# A helical minibinder against a Hymenobacter STAS/SEC14 domain-containing protein

A phenylalanine projecting from a target helix was the most distinctive residue of this site, with side chains from both helices of the starting binder gathered around its ring. The target was a STAS/SEC14 domain-containing protein from Hymenobacter, and the binder was a miniprotein of 63 residues.

Target sequence: MQPHYLSAPGSPNYCQLLYDTDRQWLRVTWQGFVGPEQAREGALAGLQMLQQLHCAYLLNDNSRLEGPWFDSLFWLSHEWGPAAAQAGLRFVAHVAQAQTLVTAYTPTPAHQIFKQFEIQIFDESAEAVEWLSTCQAQEQ

Starting binder sequence: MTSSEYYELIKEQNRPELERLKAEYLAEGDPARAAARAKIILEFIARLVRELEEAEEEERRRR

A model of the two together, with the target as the first chain:
């Protein structure tokens, strides 16, 4: 499958959505400054792909995201999370913004926000990839 | 009151505190301290999620 890009003035390709056919998961990659409306647009595009593919695995990569991303979390927990779980999403690997060392804190609050699926937070994409691969192997 | 009405009320009541916490996070230059501030924000949002759940549960009980 080919990647799908979302762009806005001053924020080219702020969100890339790709179904990785080799790994059989959805990868969503963010970069640059992403406002609340752009975050909503990208999240809804991702939800549409989850609904079409019935994909259980998501890698959400914020490593190149700049600025705060918290504006959308309450909305995501209320609207996006339940819909994604209903589409079949079960595992989310979240790669933190490059300047945040999320391994210095536990992911427990994230589990309290998104109770509909398993979510884990990583410093690097390689760790997220390894974890999702382990989840897939154990589900077999 | 509907789930969406509770959601909007809780969001508006807590907007000033969320903006303050975000500003403190943005001002933090040390990665470990920024991670700690991010955790505080996540805990705050988790409390909002719980508040919404409790309001929805109380509404169901009163019916």
């Amino acid at each position: 499958m080919q990647p799908h890009y979302l762009s806005a003035p001053g924020s080219p390709n702020y969100c890339q959505l790709l179904y990785d056919t080799d790994r059989q998961w959805l990868r969503v990659t963010w970069q640059g400054f992403v406002g609340p409306e752009q975050a909503r647009e990208g999240a809804l595009a991702g939800l549409q792909m989850l609904q079409q593919l019935h994909c259980a695995y998501l890698l959400n990569d914020n490593s190149r995201l700049e600025g705060p991303w918290f504006d959308s979390l309450f909305w995501l927990s209320h609207e996006w999370g339940p819909a994604a779980a209903q589409a079949g999403l079960r595992f989310v690997a979240h790669v933190a913004q490059a300047q945040t060392l999320v391994t210095a804190y536990t992911p427990t609050p994230a589990h309290q926000i998104f109770k509909q699926f398993e979510i884990q937070i990583f410093d690097e994409s390689a760790e997220a990839v390894e974890w999702l691969s382990t989840c897939q192997a154990q589900e077999q | 009151m509907t789930s969406s009405e509770y959601y909007e009320l809780i969001k508006e009541q807590n907007r000033p505190e969320l903006e303050r916490l975000k500003a403190e996070y943005l001002a933090e230059g040390d990665p470990a301290r920024a991670a700690a501030r991010a955790k505080i924000i996540l805990e705050f949002i988790a409390r909002l999620v719980r508040e919404l759940e409790e309001a929805e549960e109380e509404e169901r009980r009163r019916r």

All structures, and all judgments of whether a replacement helped, hurt or preserved binding, came from computation rather than measurement.

The phenylalanine, target Phe74, was surrounded by binder Tyr7, Ile10 and Lys11 from helix 1 and Leu48, Val49 and Leu52 from helix 2. Nearby, Phe70 on a target loop met binder Tyr25, Ala38, Ile41 and Leu42. Salt bridges joined binder Lys22 to target Asp71 and binder Glu53 to target Lys115. Each trial was made on, and compared with, the best design up to that point, called the working design.

## The helix 2 tail and the two phenylalanine patches

Trial 1, Glu58Ala, was predicted to strengthen binding and became the working design. Position 58 lay near the end of binder helix 2, and neither side chain made a lasting contact with the target, so the interface did not explain the gain. Alanine favors helices, and removing a charge from a run of glutamates may have steadied the binder's tail.

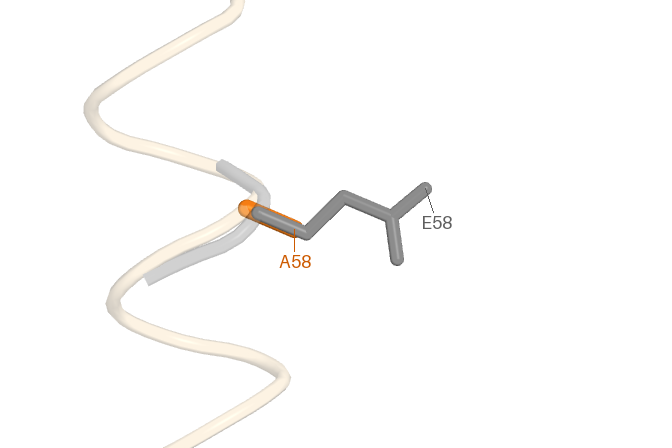
Glu58Ala is shown with no target residue near enough to draw, in the close-up colours of gray for the old side chain, orange for the new and blue for any target residues. Throughout, dashed lines are the polar contacts of just the one model drawn; the text goes by what most predictions agree on, which may be fewer bonds.

In trial 2, Ala38Leu left predicted binding about the same and was not kept. This helix 2 position rested against target Phe70 with either side chain. Binder Lys22 gained a contact with target Pro68, while binder Leu42 lost its contact with Phe70. The larger leucine may simply have taken over ring surface that its neighbor had already covered.

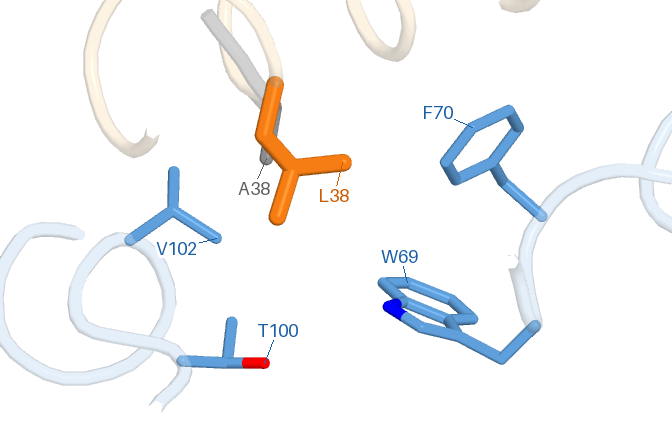
Ala38Leu is shown with target Trp69, Phe70, Thr100 and Val102.

Ile41Leu, in trial 3, was predicted to destabilize the complex greatly, and the working design kept Ile41. Both isomers reached target Phe70 from helix 2, and binder Ile45 even gained a contact with that ring, so the contacts did not account for the loss. Isoleucine branches closer to the backbone than leucine does, and that shape may have mattered for the fit against the ring or between the binder's helices.

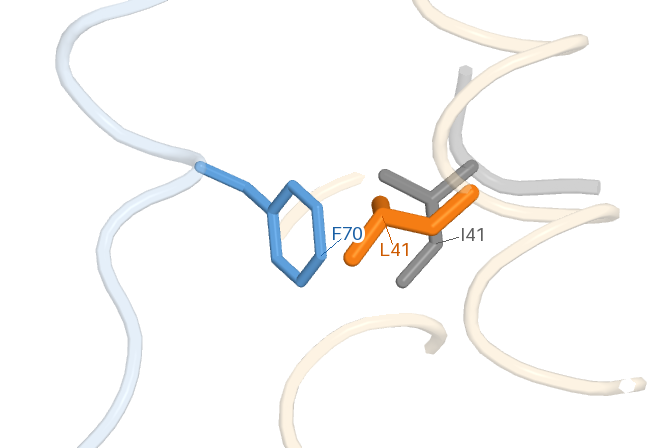
Ile41Leu is shown beside target Phe70.

Trial 4 introduced Lys11Glu, which made the design more likely to bind, by the model, and was carried forward. Old and new side chains on helix 1 both lay against target Phe74, presumably through their methylene groups. Elsewhere, binder Lys22 settled against target Asp71, binder Lys39 reached target Ala104, and binder Ala35 shifted from target Leu101 to Thr100. The gain may have reflected a small adjustment of the whole pose, since position 11 found no new partner.

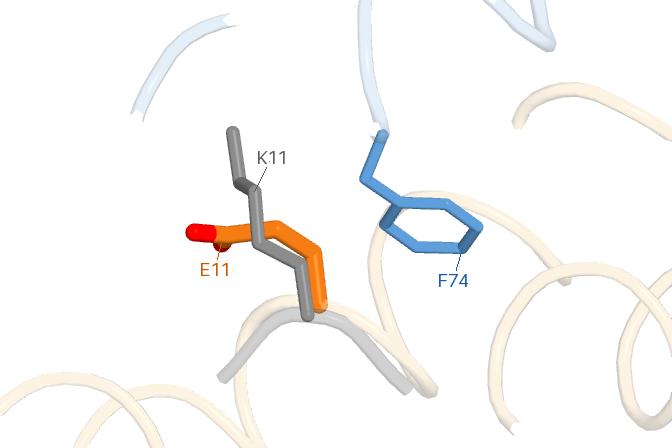
Lys11Glu is shown beside target Phe74.

## Helix 2 along the rim from target Gln99 to Lys115

Arg50Lys, in trial 5, had little effect on predicted binding, and Arg50 stayed. The arginine only grazed target Gln112 and Lys115, and the lysine held no consistent contact. The exchange preserved the positive charge and apparently gave up little.

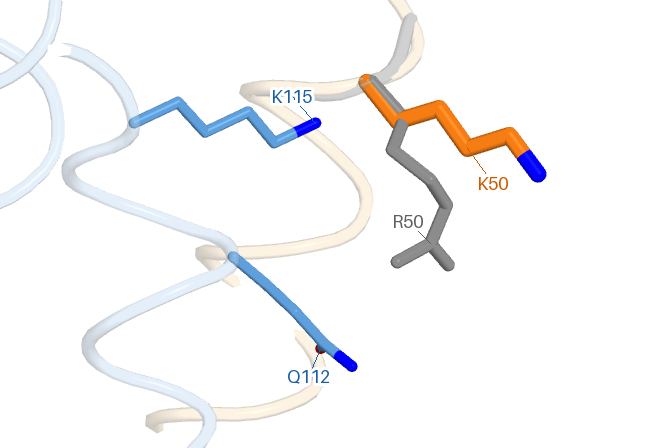
Arg50Lys is shown with target Gln112 and Lys115.

With Ala35Gly in trial 6, the complex was predicted to be about as stable as before, so the working design was unchanged. The alanine's methyl group had leaned on target Thr100, whereas glycine only skimmed Thr100 and Ala104. Binder Tyr25 picked up target Pro68. The methyl contact seemed either minor or easily offset.

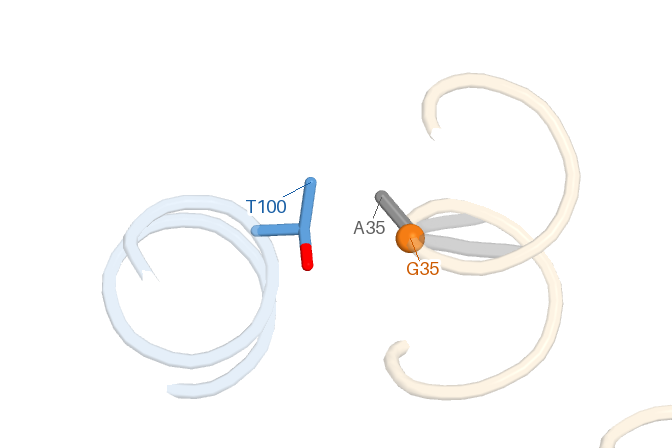
Ala35Gly is shown beside target Thr100.

Trial 7, Glu43Leu, left the design about as likely to bind, by the model, and was set aside. Leucine turned a glancing approach to target Pro109 into a real nonpolar contact. Binder Lys22 also reached target Phe70, and target Trp69 gained a hydrogen bond from binder Tyr25 and a contact with binder Ala38. However, binder Ala38 and Leu42 both lost Phe70, and the gains and losses plausibly cancelled.

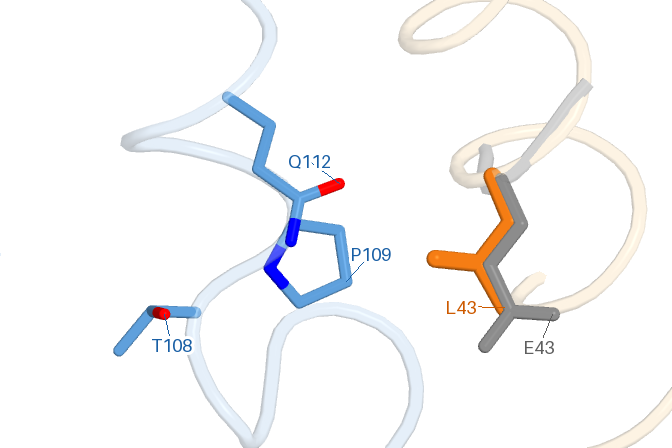
Glu43Leu is shown with target Thr108, Pro109 and Gln112.

In trial 8, Pro31His was predicted to weaken binding and was dropped. Proline, at the start of helix 2, had brushed target Thr100, and histidine made an equally faint contact with target Gln99. Binder Tyr25 gained target Pro68, while binder Leu42 lost target Ala104. Proline suits the first turn of a helix, so its value may have lain in shaping the backbone.

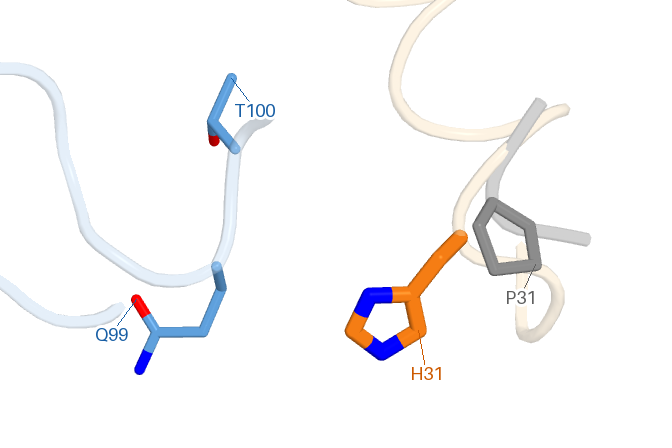
Pro31His is shown with target Gln99 and Thr100.

## Around target Asp71, Lys115 and Phe74

Leu18Phe, in trial 9, was predicted to stabilize the complex and joined the working design. Leucine at this helix 1 position had made no lasting contact with the target, but phenylalanine reached both Phe70 and Asp71 on the target loop. The longer, flat side chain probably filled open space beside Phe70, and it did so without costing a neighboring contact.

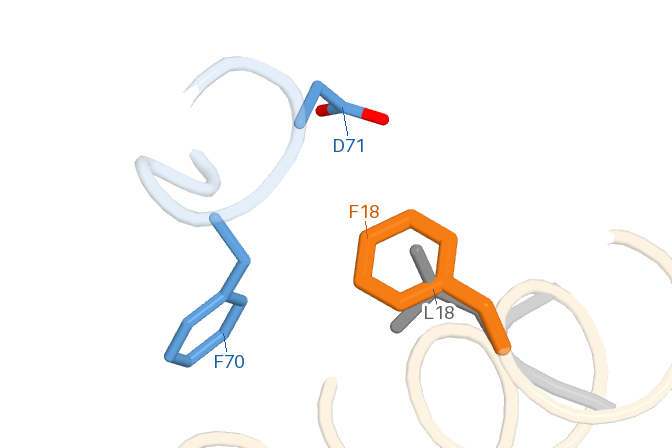
Leu18Phe is shown with target Phe70 and Asp71.

Trial 10 tested Glu53Asp, which neither strengthened nor weakened predicted binding appreciably, and Glu53 remained. From helix 2, glutamate had both lain along target Lys115 and formed a salt bridge with it. The shorter aspartate kept only the salt bridge, suggesting that either acid could serve here.

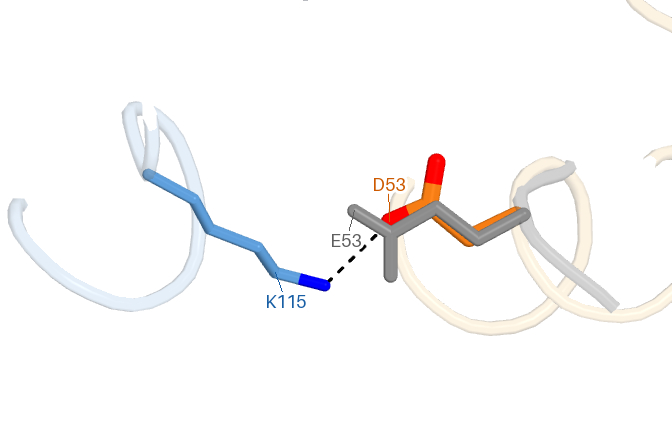
Glu53Asp is shown beside target Lys115.

Glu11Lys, in trial 11, left the predicted stability of the complex about level, and the working design retained Glu11. Both residues again touched target Phe74. This reversed the replacement of trial 4 without undoing its benefit, which the contacts did not explain. Phe18 was now present, so glutamate's advantage may have depended on the surrounding design, and the two trials established no general preference for a negative charge.

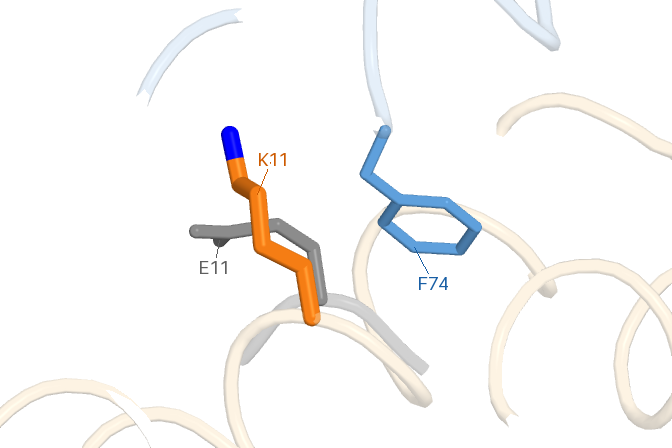
Glu11Lys is shown beside target Phe74.

## The nonpolar center

In trial 12, Val49Glu made the design far less likely to bind, by the model, and was discarded. Valine on helix 2 had nestled against target Phe74 and Ile113. Glutamate still touched Phe74 and formed a hydrogen bond with target Ser77, but it lost Ile113, and binder Glu53 no longer lay closely along target Lys115. The hydrogen bond probably could not repay the cost of stripping water from a carboxylate in nonpolar surroundings.

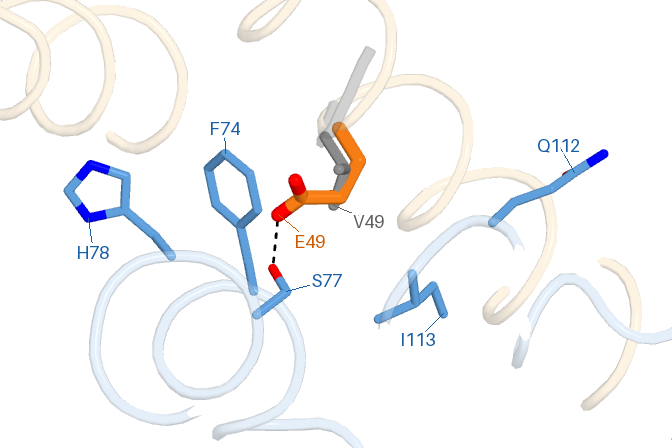
Val49Glu is shown with target Phe74, Ser77, His78, Gln112 and Ile113.

Trial 13, Leu42Phe, was predicted to destabilize the complex, so Leu42 stayed on helix 2. Leucine had contacted target Trp69, Phe70 and Pro109. Phenylalanine gave up Trp69 and added target Leu73, Ala104 and Tyr105, while binder Tyr25 gained target Pro68. Despite its wider reach, the rigid ring may have fitted this space less comfortably than leucine.

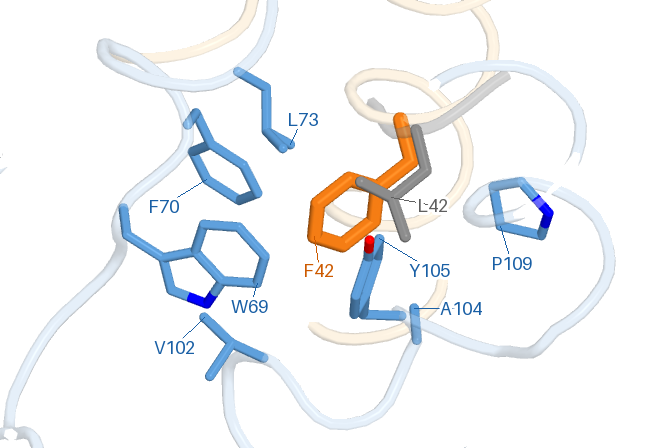
Leu42Phe is shown with target Trp69, Phe70, Leu73, Val102, Ala104, Tyr105 and Pro109.

Phe18Tyr, in trial 14, preserved predicted binding at about the same level and was not adopted. Tyrosine kept the contact with target Phe70 and met target Asp71 through a hydrogen bond in place of simple packing. Binder Ala38 also gained target Tyr105. Taken with trial 9, this suggested that the aromatic ring was the useful feature and that the hydroxyl was merely tolerated.

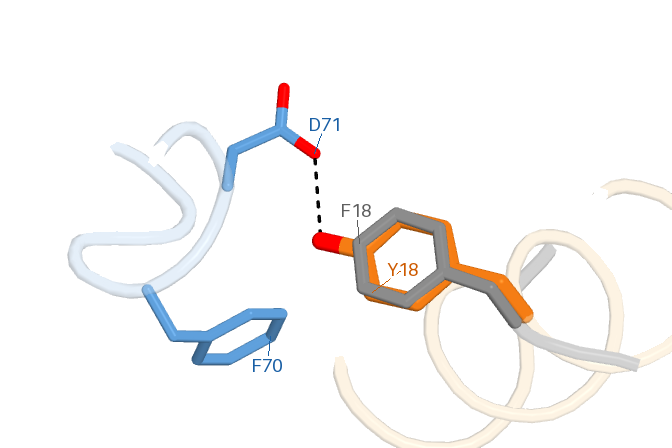
Phe18Tyr is shown with target Phe70 and Asp71.

## Target His78 and the Phe70 loop

In trial 15, Ser3Tyr was predicted to weaken binding and was not kept. Serine, near the start of helix 1, had only brushed target His78, whereas tyrosine lay against it. The fuller contact did not explain the loss. One possibility was that serine, which often stabilizes the beginning of a helix, served the binder's fold better than a bulky ring.

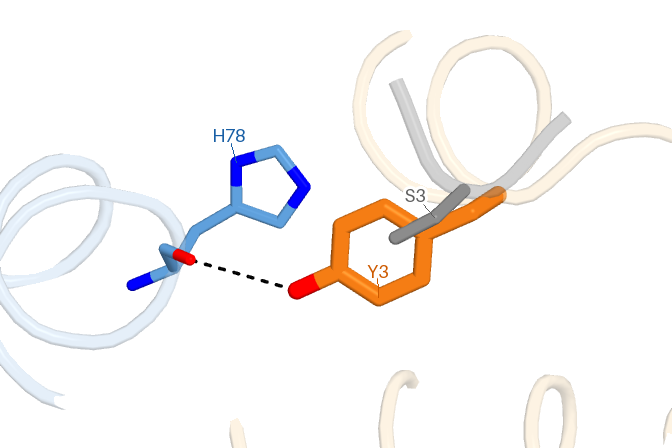
Ser3Tyr is shown beside target His78.

Tyr25Asn, in trial 16, left the design much less likely to bind, by the model, and Tyr25 was retained. The tyrosine, late in helix 1, had rested against target Phe70. The variant could not be placed reliably on the target, so its contacts were unknown. Asparagine is small, polar and a poor helix former, and it may have both uncovered Phe70 and loosened the binder near its turn.

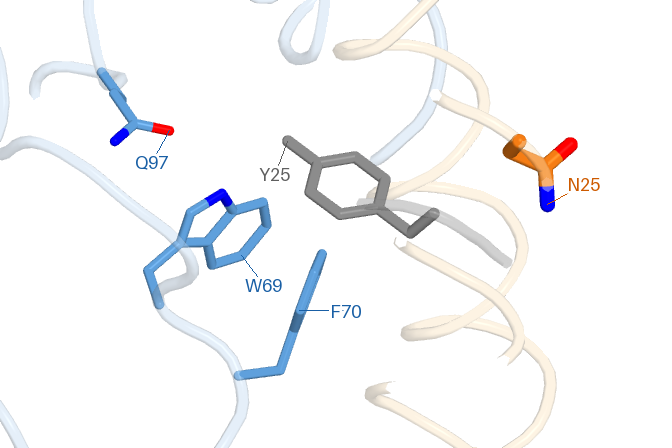
Tyr25Asn is shown laid onto the earlier design's pose, with target Trp69, Phe70 and Gln97.

Trial 17, Glu56Met, made no real difference to the predicted stability of the complex, and Glu56 stayed. Glutamate, toward the end of helix 2, had been just within reach of target His78, and methionine found no regular partner. The position probably lay too far out for a nonpolar side chain to bury useful surface.

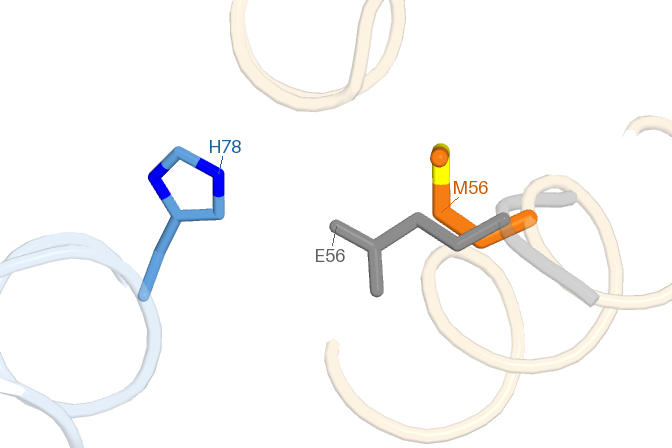
Glu56Met is shown beside target His78.

## The whole interface

The best design overall was the one reached in trial 9, carrying Lys11Glu + Leu18Phe + Glu58Ala. By the model, it was far more likely to bind than the starting design, and its interface was predicted with confidence.

Final binder sequence: MTSSEYYELIEEQNRPEFERLKAEYLAEGDPARAAARAKIILEFIARLVRELEEAEEAERRRR

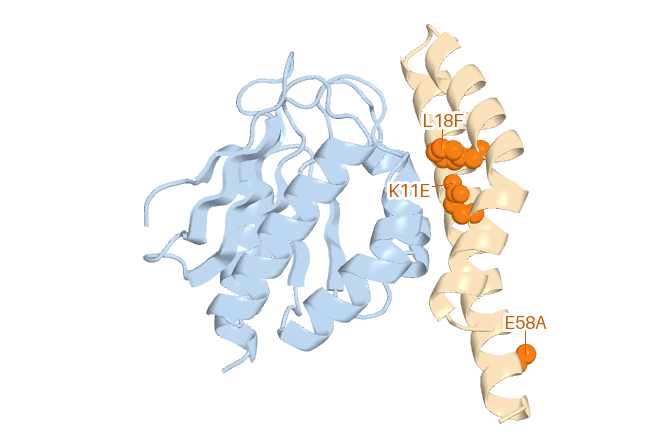
The final complex is shown with the target in pale blue, the binder in pale orange and the side chains that differ from the start as orange spheres.

The predictions favored a binder that enclosed target Phe70 and Phe74 with closely fitted, largely nonpolar side chains. Around Phe70, that meant an aromatic ring at binder position 18, either phenylalanine or tyrosine, together with Tyr25, the branched shape of Ile41 and a leucine at position 42. At target Phe74 and Ile113, they favored a compact nonpolar residue such as binder Val49. Binder Tyr7, Ile10, Ile45, Leu48 and Leu52 also lined that patch, and binder Lys22 paired with target Asp71, although none of these was varied.

Either acid at binder position 53 suited target Lys115, and binder positions 35, 38, 43, 50 and 56 tolerated the replacements tried. Glutamate at position 11 helped once but was later interchangeable with lysine. Near the helix ends, the predictions favored Ser3, Pro31 and Ala58, possibly for the sake of the binder's own fold. The changes to avoid were above all a negative charge at position 49, a small polar residue at 25 and leucine at 41, followed by bulkier rings at 3, 31 and 42, even where they added contacts.